The site on this MarR family EPS-associated transcriptional regulator posed a mixed chemical problem: isoleucine and tyrosine side chains lay among lysines, an arginine and an aspartate, across helices and strands. A binder had to cover nonpolar surface while accommodating the charges around it.

Target sequence: MNQEEIELKILRSVDKVTSQRTIADEIGYSLGKVNYVLKNLIDKGLIKTQRFVNSENKIQYKYLLTPKGIKEKIEITEKFISIKKAEYDELQKELEILKKVGSEIV

Starting design, a two-helix minibinder of 64 residues: SIRRKAISIITNLIFAIMGLISELNEEIEELDEEEEEEKKKLKEIIEILAKIHDALMDILEKLQ

Here is the predicted structure of the unmutated complex.
């Protein structure tokens, strides 16, 4: 998985969850890797931390996308959509070739 | 650069404070009902740490 894929998965997860452990579990990466990427995203100004009080009256933290982070998430998402469309188109071509070979055998 | 080093330092401090608050919350849960004065002290420390986190986040936003 390349760096942009990891960043996108984290950007897609942060609004839903409140902990690095939960993020790591959802995207299938180590806690240390998630911590490293989160720090990098904060350094870039793409996410920020905001405190809240949970139902047990404890201070906890959640990650929020900044306006810059929303813009970056859109750009990365558009890039991955383009990649997936290209992959789909290639598979469609391969399938058509296979169908021609199959009909010629018969 | 100095700006880039400051951003990295502030980010690390933010993460350290978040971790410390999490550990203090666990400490409070391990205290029993007879230890209410100790729980109150730890909760006050958490409140101070939370204010420090907010200030650090504000500084980080100004650097970016």
């Amino acid at each position: 998985m390349n760096q942009e894929e990891i960043e996108l998965k984290i950007l897609r997860s942060v609004d839903k969850v409140t902990s690095q452990r939960t993020i790591a579990d959802e995207i299938g990466y180590s806690l240390g890797k998630v911590n490293y990427v989160l720090k990098n995203l904060i350094d870039k100004g793409l996410i920020k931390t905001q405190r809240f009080v949970n139902s047990e009256n404890k201070i906890q933290y959640k990650y929020l996308l900044t306006p810059k982070g929303i813009k970056e998430k859109i750009e990365i998402t558009e890039k991955f959509i383009s990649i997936k469309k290209a992959e789909y188109d290639e598979l469609q071509k391969e399938l058509e070739i296979l169908k021609k070979v199959g009909s010629e055998i018969v | 650069s100095i700006r880039r080093k400051a951003i990295s330092i502030i980010t690390n401090l933010i993460f350290a404070i978040m971790g410390l608050i999490s550990e203090l919350n666990e400490e409070i849960e391990e205290l029993d009902e007879e230890e209410e004065e100790e729980k109150k002290k730890l909760k006050e420390i958490i409140e101070i740490l939370a204010k420090i986190h907010d200030a650090l986040m504000d500084i980080l936003e100004k650097l970016q």

All structures and outcomes were computed, not measured in an assay. Each variant carried substitutions in the binder and was compared with the reference, the best design up to that point.

## Variant 1

According to the prediction, T to R at position 11 with F to Y at position 15 made the binder far worse at holding the target. In the binder's first helix, T11 had hydrogen-bonded to target D43, and F15 had rested against target N35, L38, K39 and I42. The variant had no reliable pose. Added bulk and polarity may have suited this patch poorly, but neither substitution was isolated.

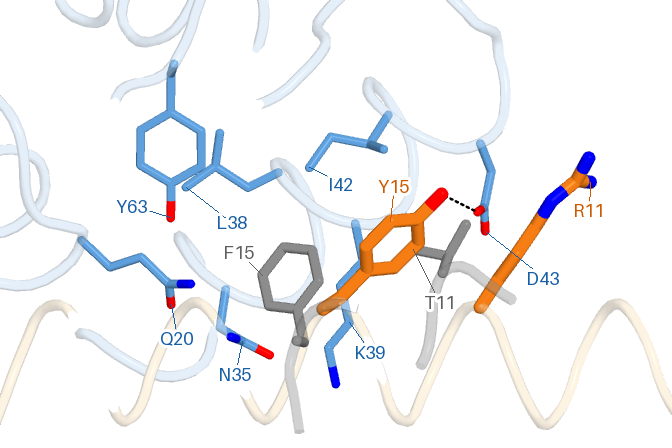
T to R at position 11 and F to Y at position 15 (old side chains gray, new orange), with target K39, I42 and D43 (blue). These views use one predicted model apiece and draw its polar contacts as dashes; the text counts only contacts that most of the models share.

## Variant 2

With M to D at position 18, A to W at position 50 and E to M at position 61, predicted binding fell sharply. Binder M18 had contacted target T49, Y61 and Y63, A50 had adjoined target R51 and I59, and E61 had paired with target K48. No dependable complex emerged; buried charge, crowding and a lost salt bridge were all plausible causes.

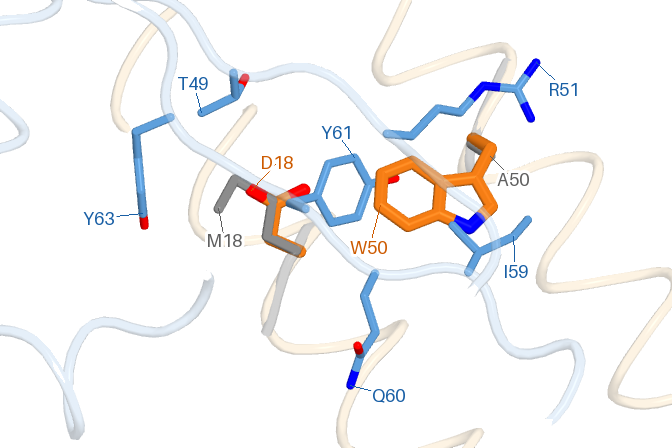
M to D at position 18 and A to W at position 50, overlaid on the reference pose near target R51, I59 and Y61.

## Variant 3

The model indicated that S to E at position 8, T to G at position 11 and Q to E at position 64 greatly weakened the interface. All three original residues had lain by target D43, S8 only marginally. Placement became uncertain, possibly because the new carboxylates repelled that aspartate while glycine removed packing and destabilized the helix.

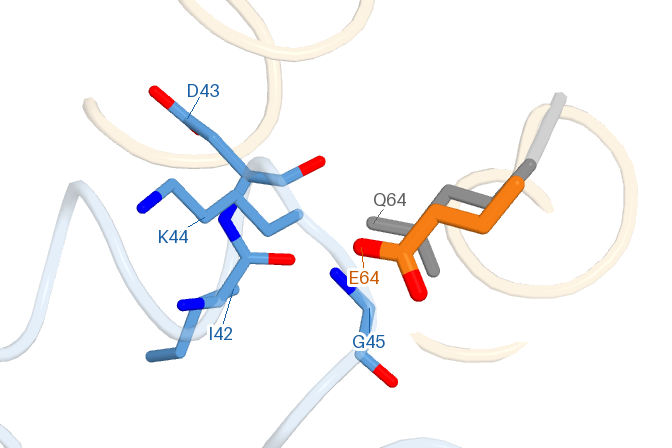
Q to E at position 64, overlaid on the reference pose near target I42 and D43.

## Variant 4

N to K at position 25 was predicted to make the binder worse at holding the target. Binder N25 had lain against target K58 and hydrogen-bonded to the backbone of target I59. The lysine's contacts could not be assigned, but repulsion from target K58 was a reasonable inference.

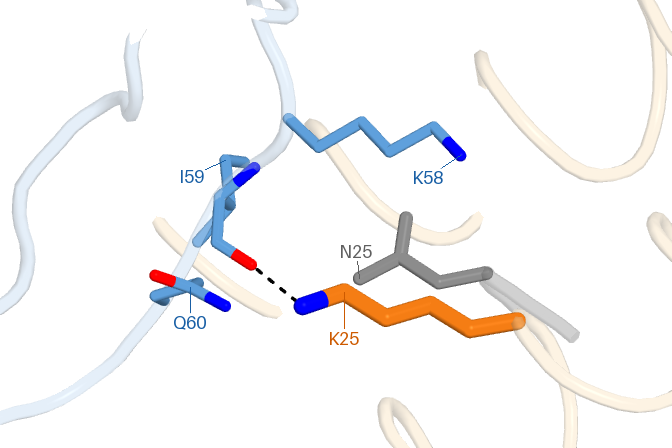
N to K at position 25, beside target K58 and I59.

## Variant 5

With Q to E at position 64 alone, computed binding dropped below the reference. The binder's terminal glutamine had hydrogen-bonded to the backbone of target I42 and D43. Glutamate cannot donate such bonds and adds charge near an aspartate, which may explain why no trustworthy pose was found.

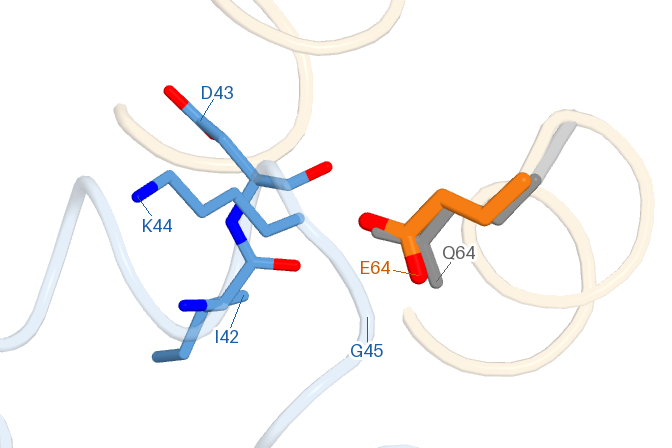
Q to E at position 64, beside target I42, D43 and G45.

## Variant 6

In the model, E to L at position 38 left the interface about as strong as before. Neither side chain at this second-helix position made steady contact with the target, consistent with the neutral result. The substitution was not kept.

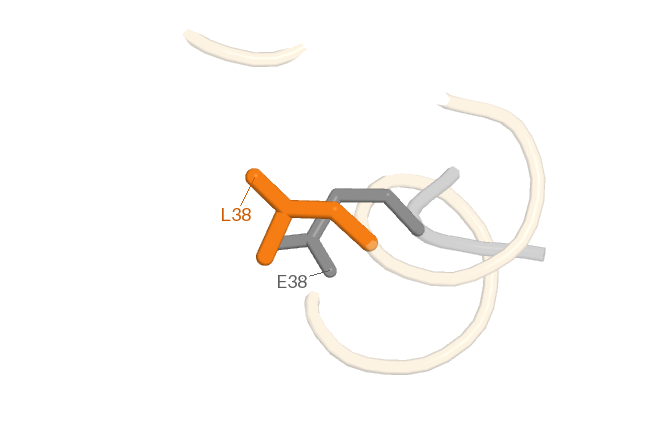
E to L at position 38, with no target residue close enough to show.

## Variant 7

By prediction, F to M at position 15 with D to N at position 54 loosened the binder's hold. Binder D54, in the second helix, had formed a salt bridge with target R51, which neutral asparagine could not reproduce. The ring beside target L38 and I42 was also gone. With the pose unresolved, either loss could have contributed.

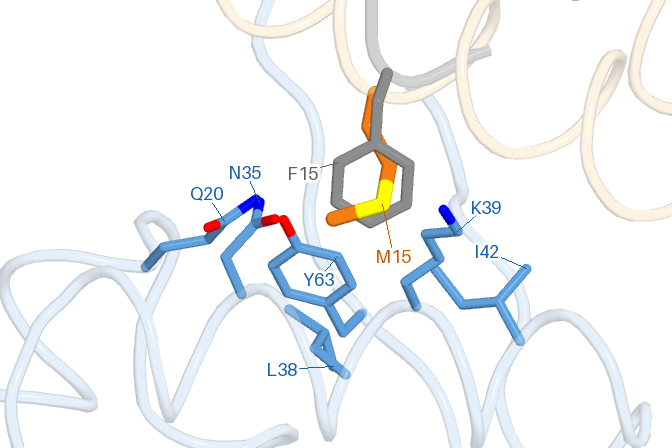
F to M at position 15, near target L38, K39 and I42.

## Variant 8

With F to Y at position 15 and D to S at position 54, expected binding lay far below the reference. The binder could not be placed reliably. Tyrosine added a hydroxyl to the ring that had faced target L38 and I42, and serine removed the charge facing target R51; their effects could not be separated.

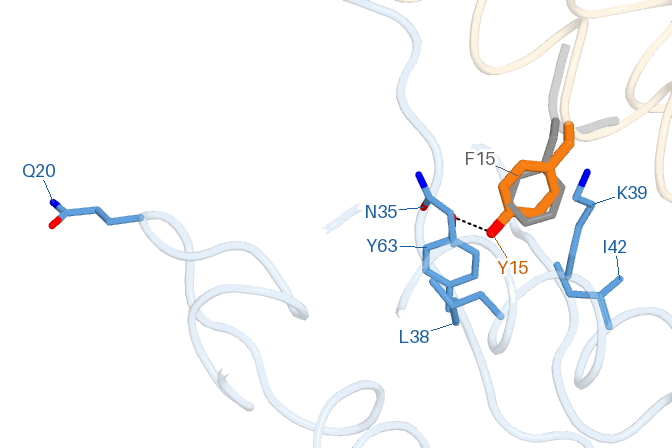
F to Y at position 15, near target N35, L38 and I42.

## Variant 9

The model indicated that D to T at position 54 weakened the interface. Threonine only grazed target R51, and the salt bridge disappeared. Binder H53 also lost its packing against target T49, and binder E61 its salt bridge to target K48. This single substitution suggested that the aspartate helped seat the second helix, in keeping with variants 7 and 8.

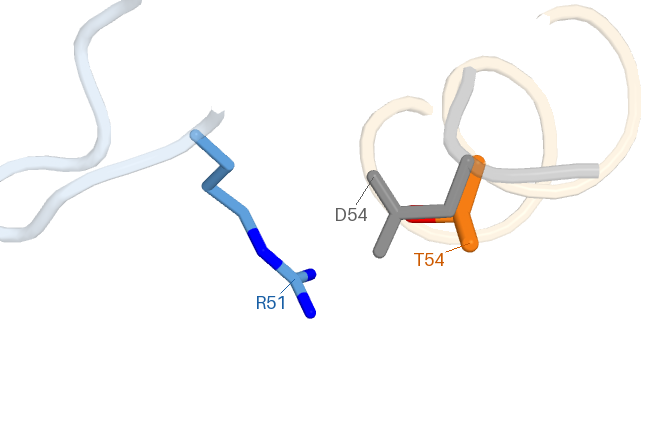
D to T at position 54, beside target R51.

## Variant 10

According to the prediction, F to L at position 15 made the binder no better or worse at holding the target. Of the ring's partners, leucine kept only target K39. That lysine gained a hydrogen bond from binder S8, while its hydrogen bond to binder N12 gave way to packing. Binder E61 lost its salt bridge to target K48. An aromatic ring thus seemed dispensable, although the reference retained F15.

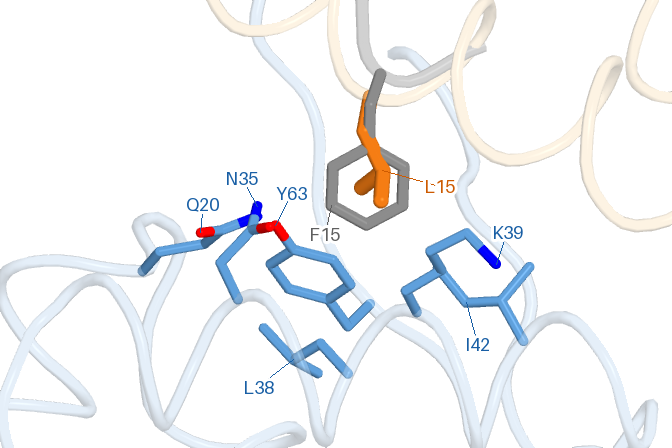
F to L at position 15, near target L38, K39 and I42.

## Variant 11

With N to L at position 25, I to D at position 46 and L to Y at position 60, predicted binding fell steeply. Binder N25 and I46 had both engaged target I59, whereas L60 had only brushed target I42. No credible arrangement was obtained. Losing a hydrogen bond and setting a charge against isoleucine were possible causes, as was the tyrosine's bulk.

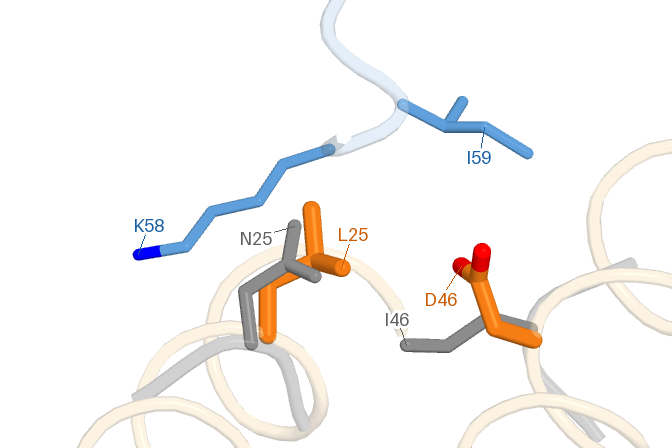
N to L at position 25 and I to D at position 46, overlaid on the reference pose near target K58 and I59.

## Variant 12

In the model, T to I at position 11, N to E at position 25 and M to W at position 57 strengthened the interface. Binder I11 still contacted target K39, I42 and D43, without threonine's hydrogen bond. Binder E25 preserved the hydrogen bond to the target I59 backbone and brought negative charge near target K58. Whereas binder M57 had met only target K48, W57 also reached target I42 and T49, hydrogen-bonding to the latter.

Elsewhere, binder R4 gained a salt bridge to target D43 and binder I21 reached target I59, while binder I7, A50 and D54 lost some packing. Broader coverage and better charge matching may have helped, but no substitution could be credited alone. All three entered the new reference.

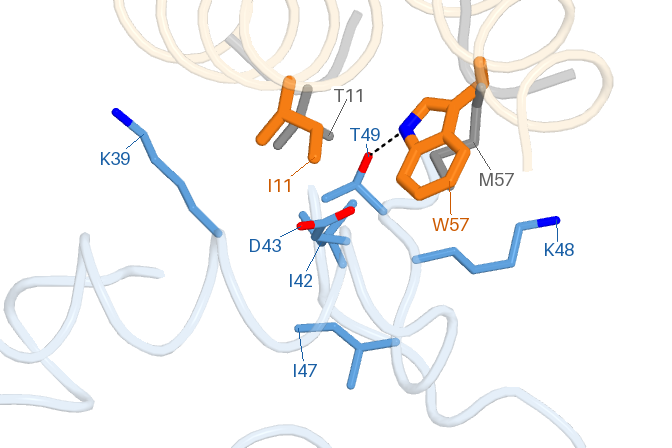
T to I at position 11 and M to W at position 57, with target I42, D43, K48 and T49.

## Variant 13

I to V at position 21 was predicted to make the binder better at holding the target. Both side chains lay against target I59 and Y61, so the contacts did not explain the gain; the smaller valine may simply have fitted more easily. This variant became the reference.

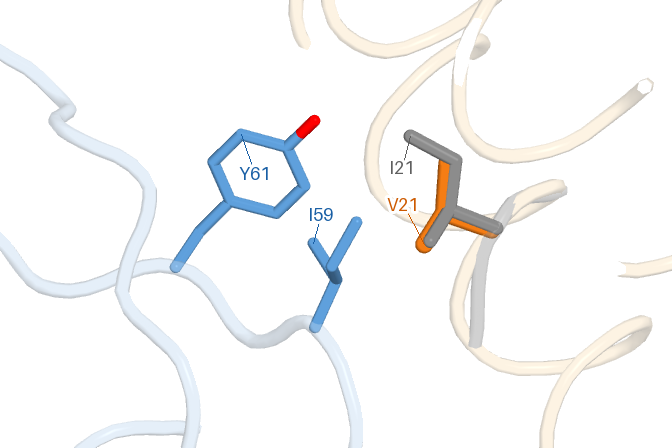
I to V at position 21, beside target I59 and Y61.

## Variant 14

With F to T at position 15 and E to D at position 29, computed binding declined. In the reference, binder F15 had touched target Q20, L38, K39 and I42; threonine reached only K39. Binder D29 maintained the salt bridge to target K58, and binder D54 regained packing against target R51. Reduced nonpolar coverage at position 15 was the likelier cause, though it was not isolated.

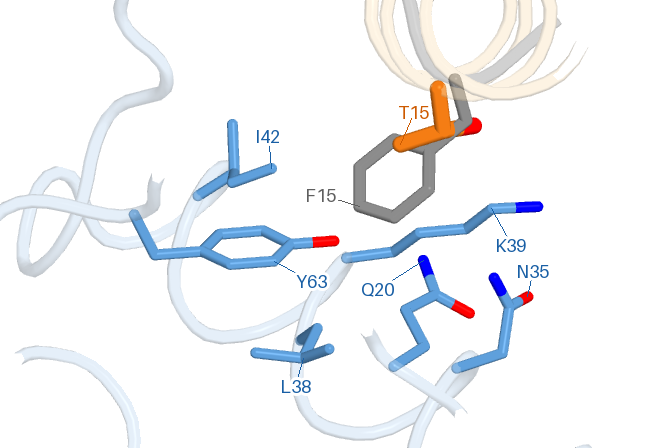
F to T at position 15, near target Q20, L38, K39 and I42.

## Variant 15

The model indicated that E to I at position 25 with A to T at position 50 severely weakened the interface. Binder E25 had hydrogen-bonded to the target I59 backbone, and binder A50 had met target R51 through packing and a backbone hydrogen bond. The new geometry was uncertain. Isoleucine lacks a polar side chain, and branched threonine may have crowded the arginine.

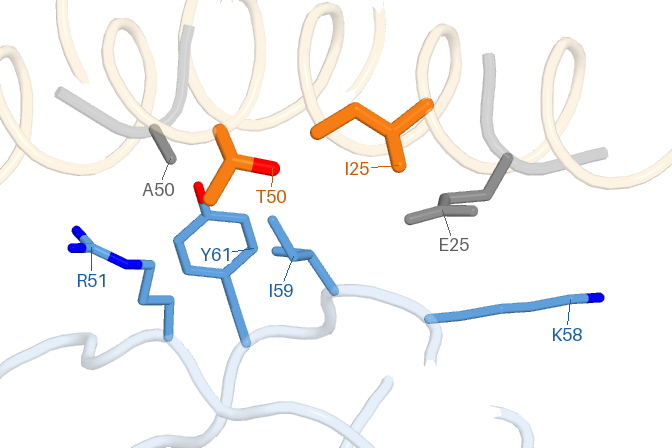
E to I at position 25 and A to T at position 50, overlaid on the reference pose near target R51, K58 and I59.

## Variant 16

According to the prediction, E to D at position 29 with K to D at position 51 improved the binder's hold. Binder D29 kept the salt bridge to target K58 without glutamate's close approach to the like-charged target E56. Binder K51 had lacked a stable partner, whereas D51 formed a salt bridge with target R51. Either change could have helped, and both were carried into the reference.

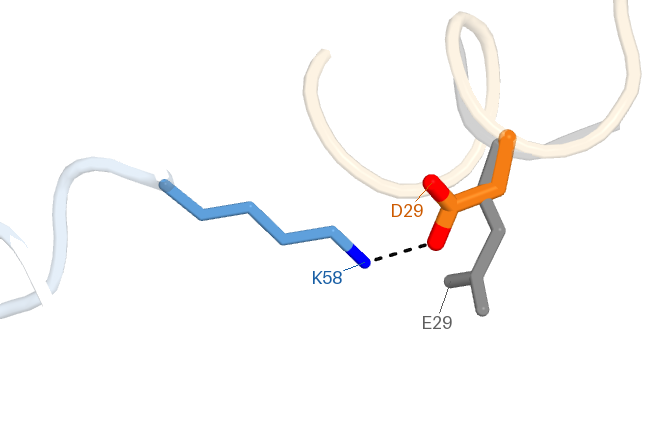
E to D at position 29, beside target K58.

## Variant 17

With L to I at position 13, predicted binding stayed about level with the reference. Neither residue at this first-helix position engaged the target consistently, and leucine was retained.

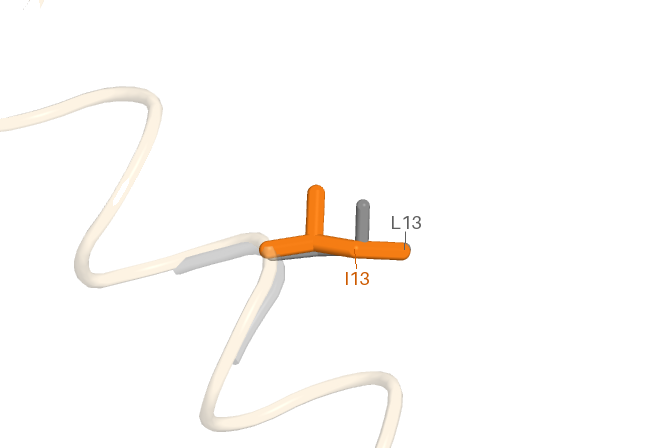
L to I at position 13, with no target residue close enough to show.

## Final design

Variant 16 was the best overall and was predicted to bind far better than the starting design. It had acquired I11, V21, E25, D29, D51 and W57.

Final sequence: SIRRKAISIIINLIFAIMGLVSELEEEIDELDEEEEEEKKKLKEIIEILADIHDALWDILEKLQ

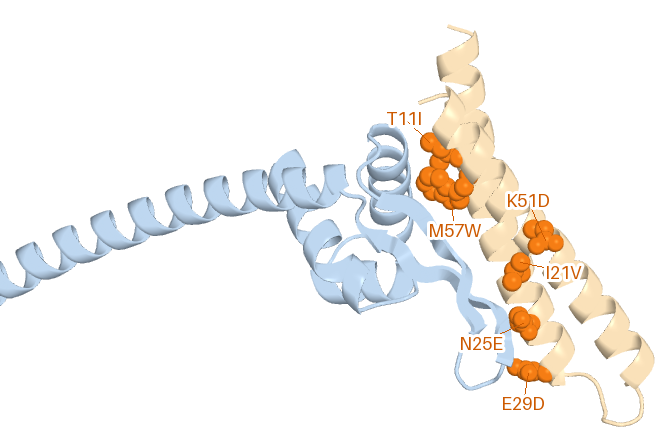
The final complex, with the target pale blue, the binder pale orange and side chains differing from the start as orange spheres.

## What the predictions favored

The predictions favored a largely nonpolar center. Binder I11, F15 and W57 surrounded target I42, with leucine tolerated at position 15. Binder M18, V21, I46 and H53 covered the strand surface around target I59 and Y61, with valine preferred to isoleucine at position 21.

Around this center, they favored complementary charges: binder E25 and D29 by target K58, binder E47, D51 and D54 by target R51, binder E61 by target K48, and binder R4 by target D43. Binder E25 and Q64 also hydrogen-bonded to the target backbone.

Single substitutions argued against lysine at binder position 25, threonine at 54 and glutamate at 64. Combined substitutions suggested, less certainly, avoiding arginine or glycine at 11, hydroxyl-bearing residues at 15, aspartate at 18 or 46, nonpolar residues at 25 and side chains larger than alanine at 50.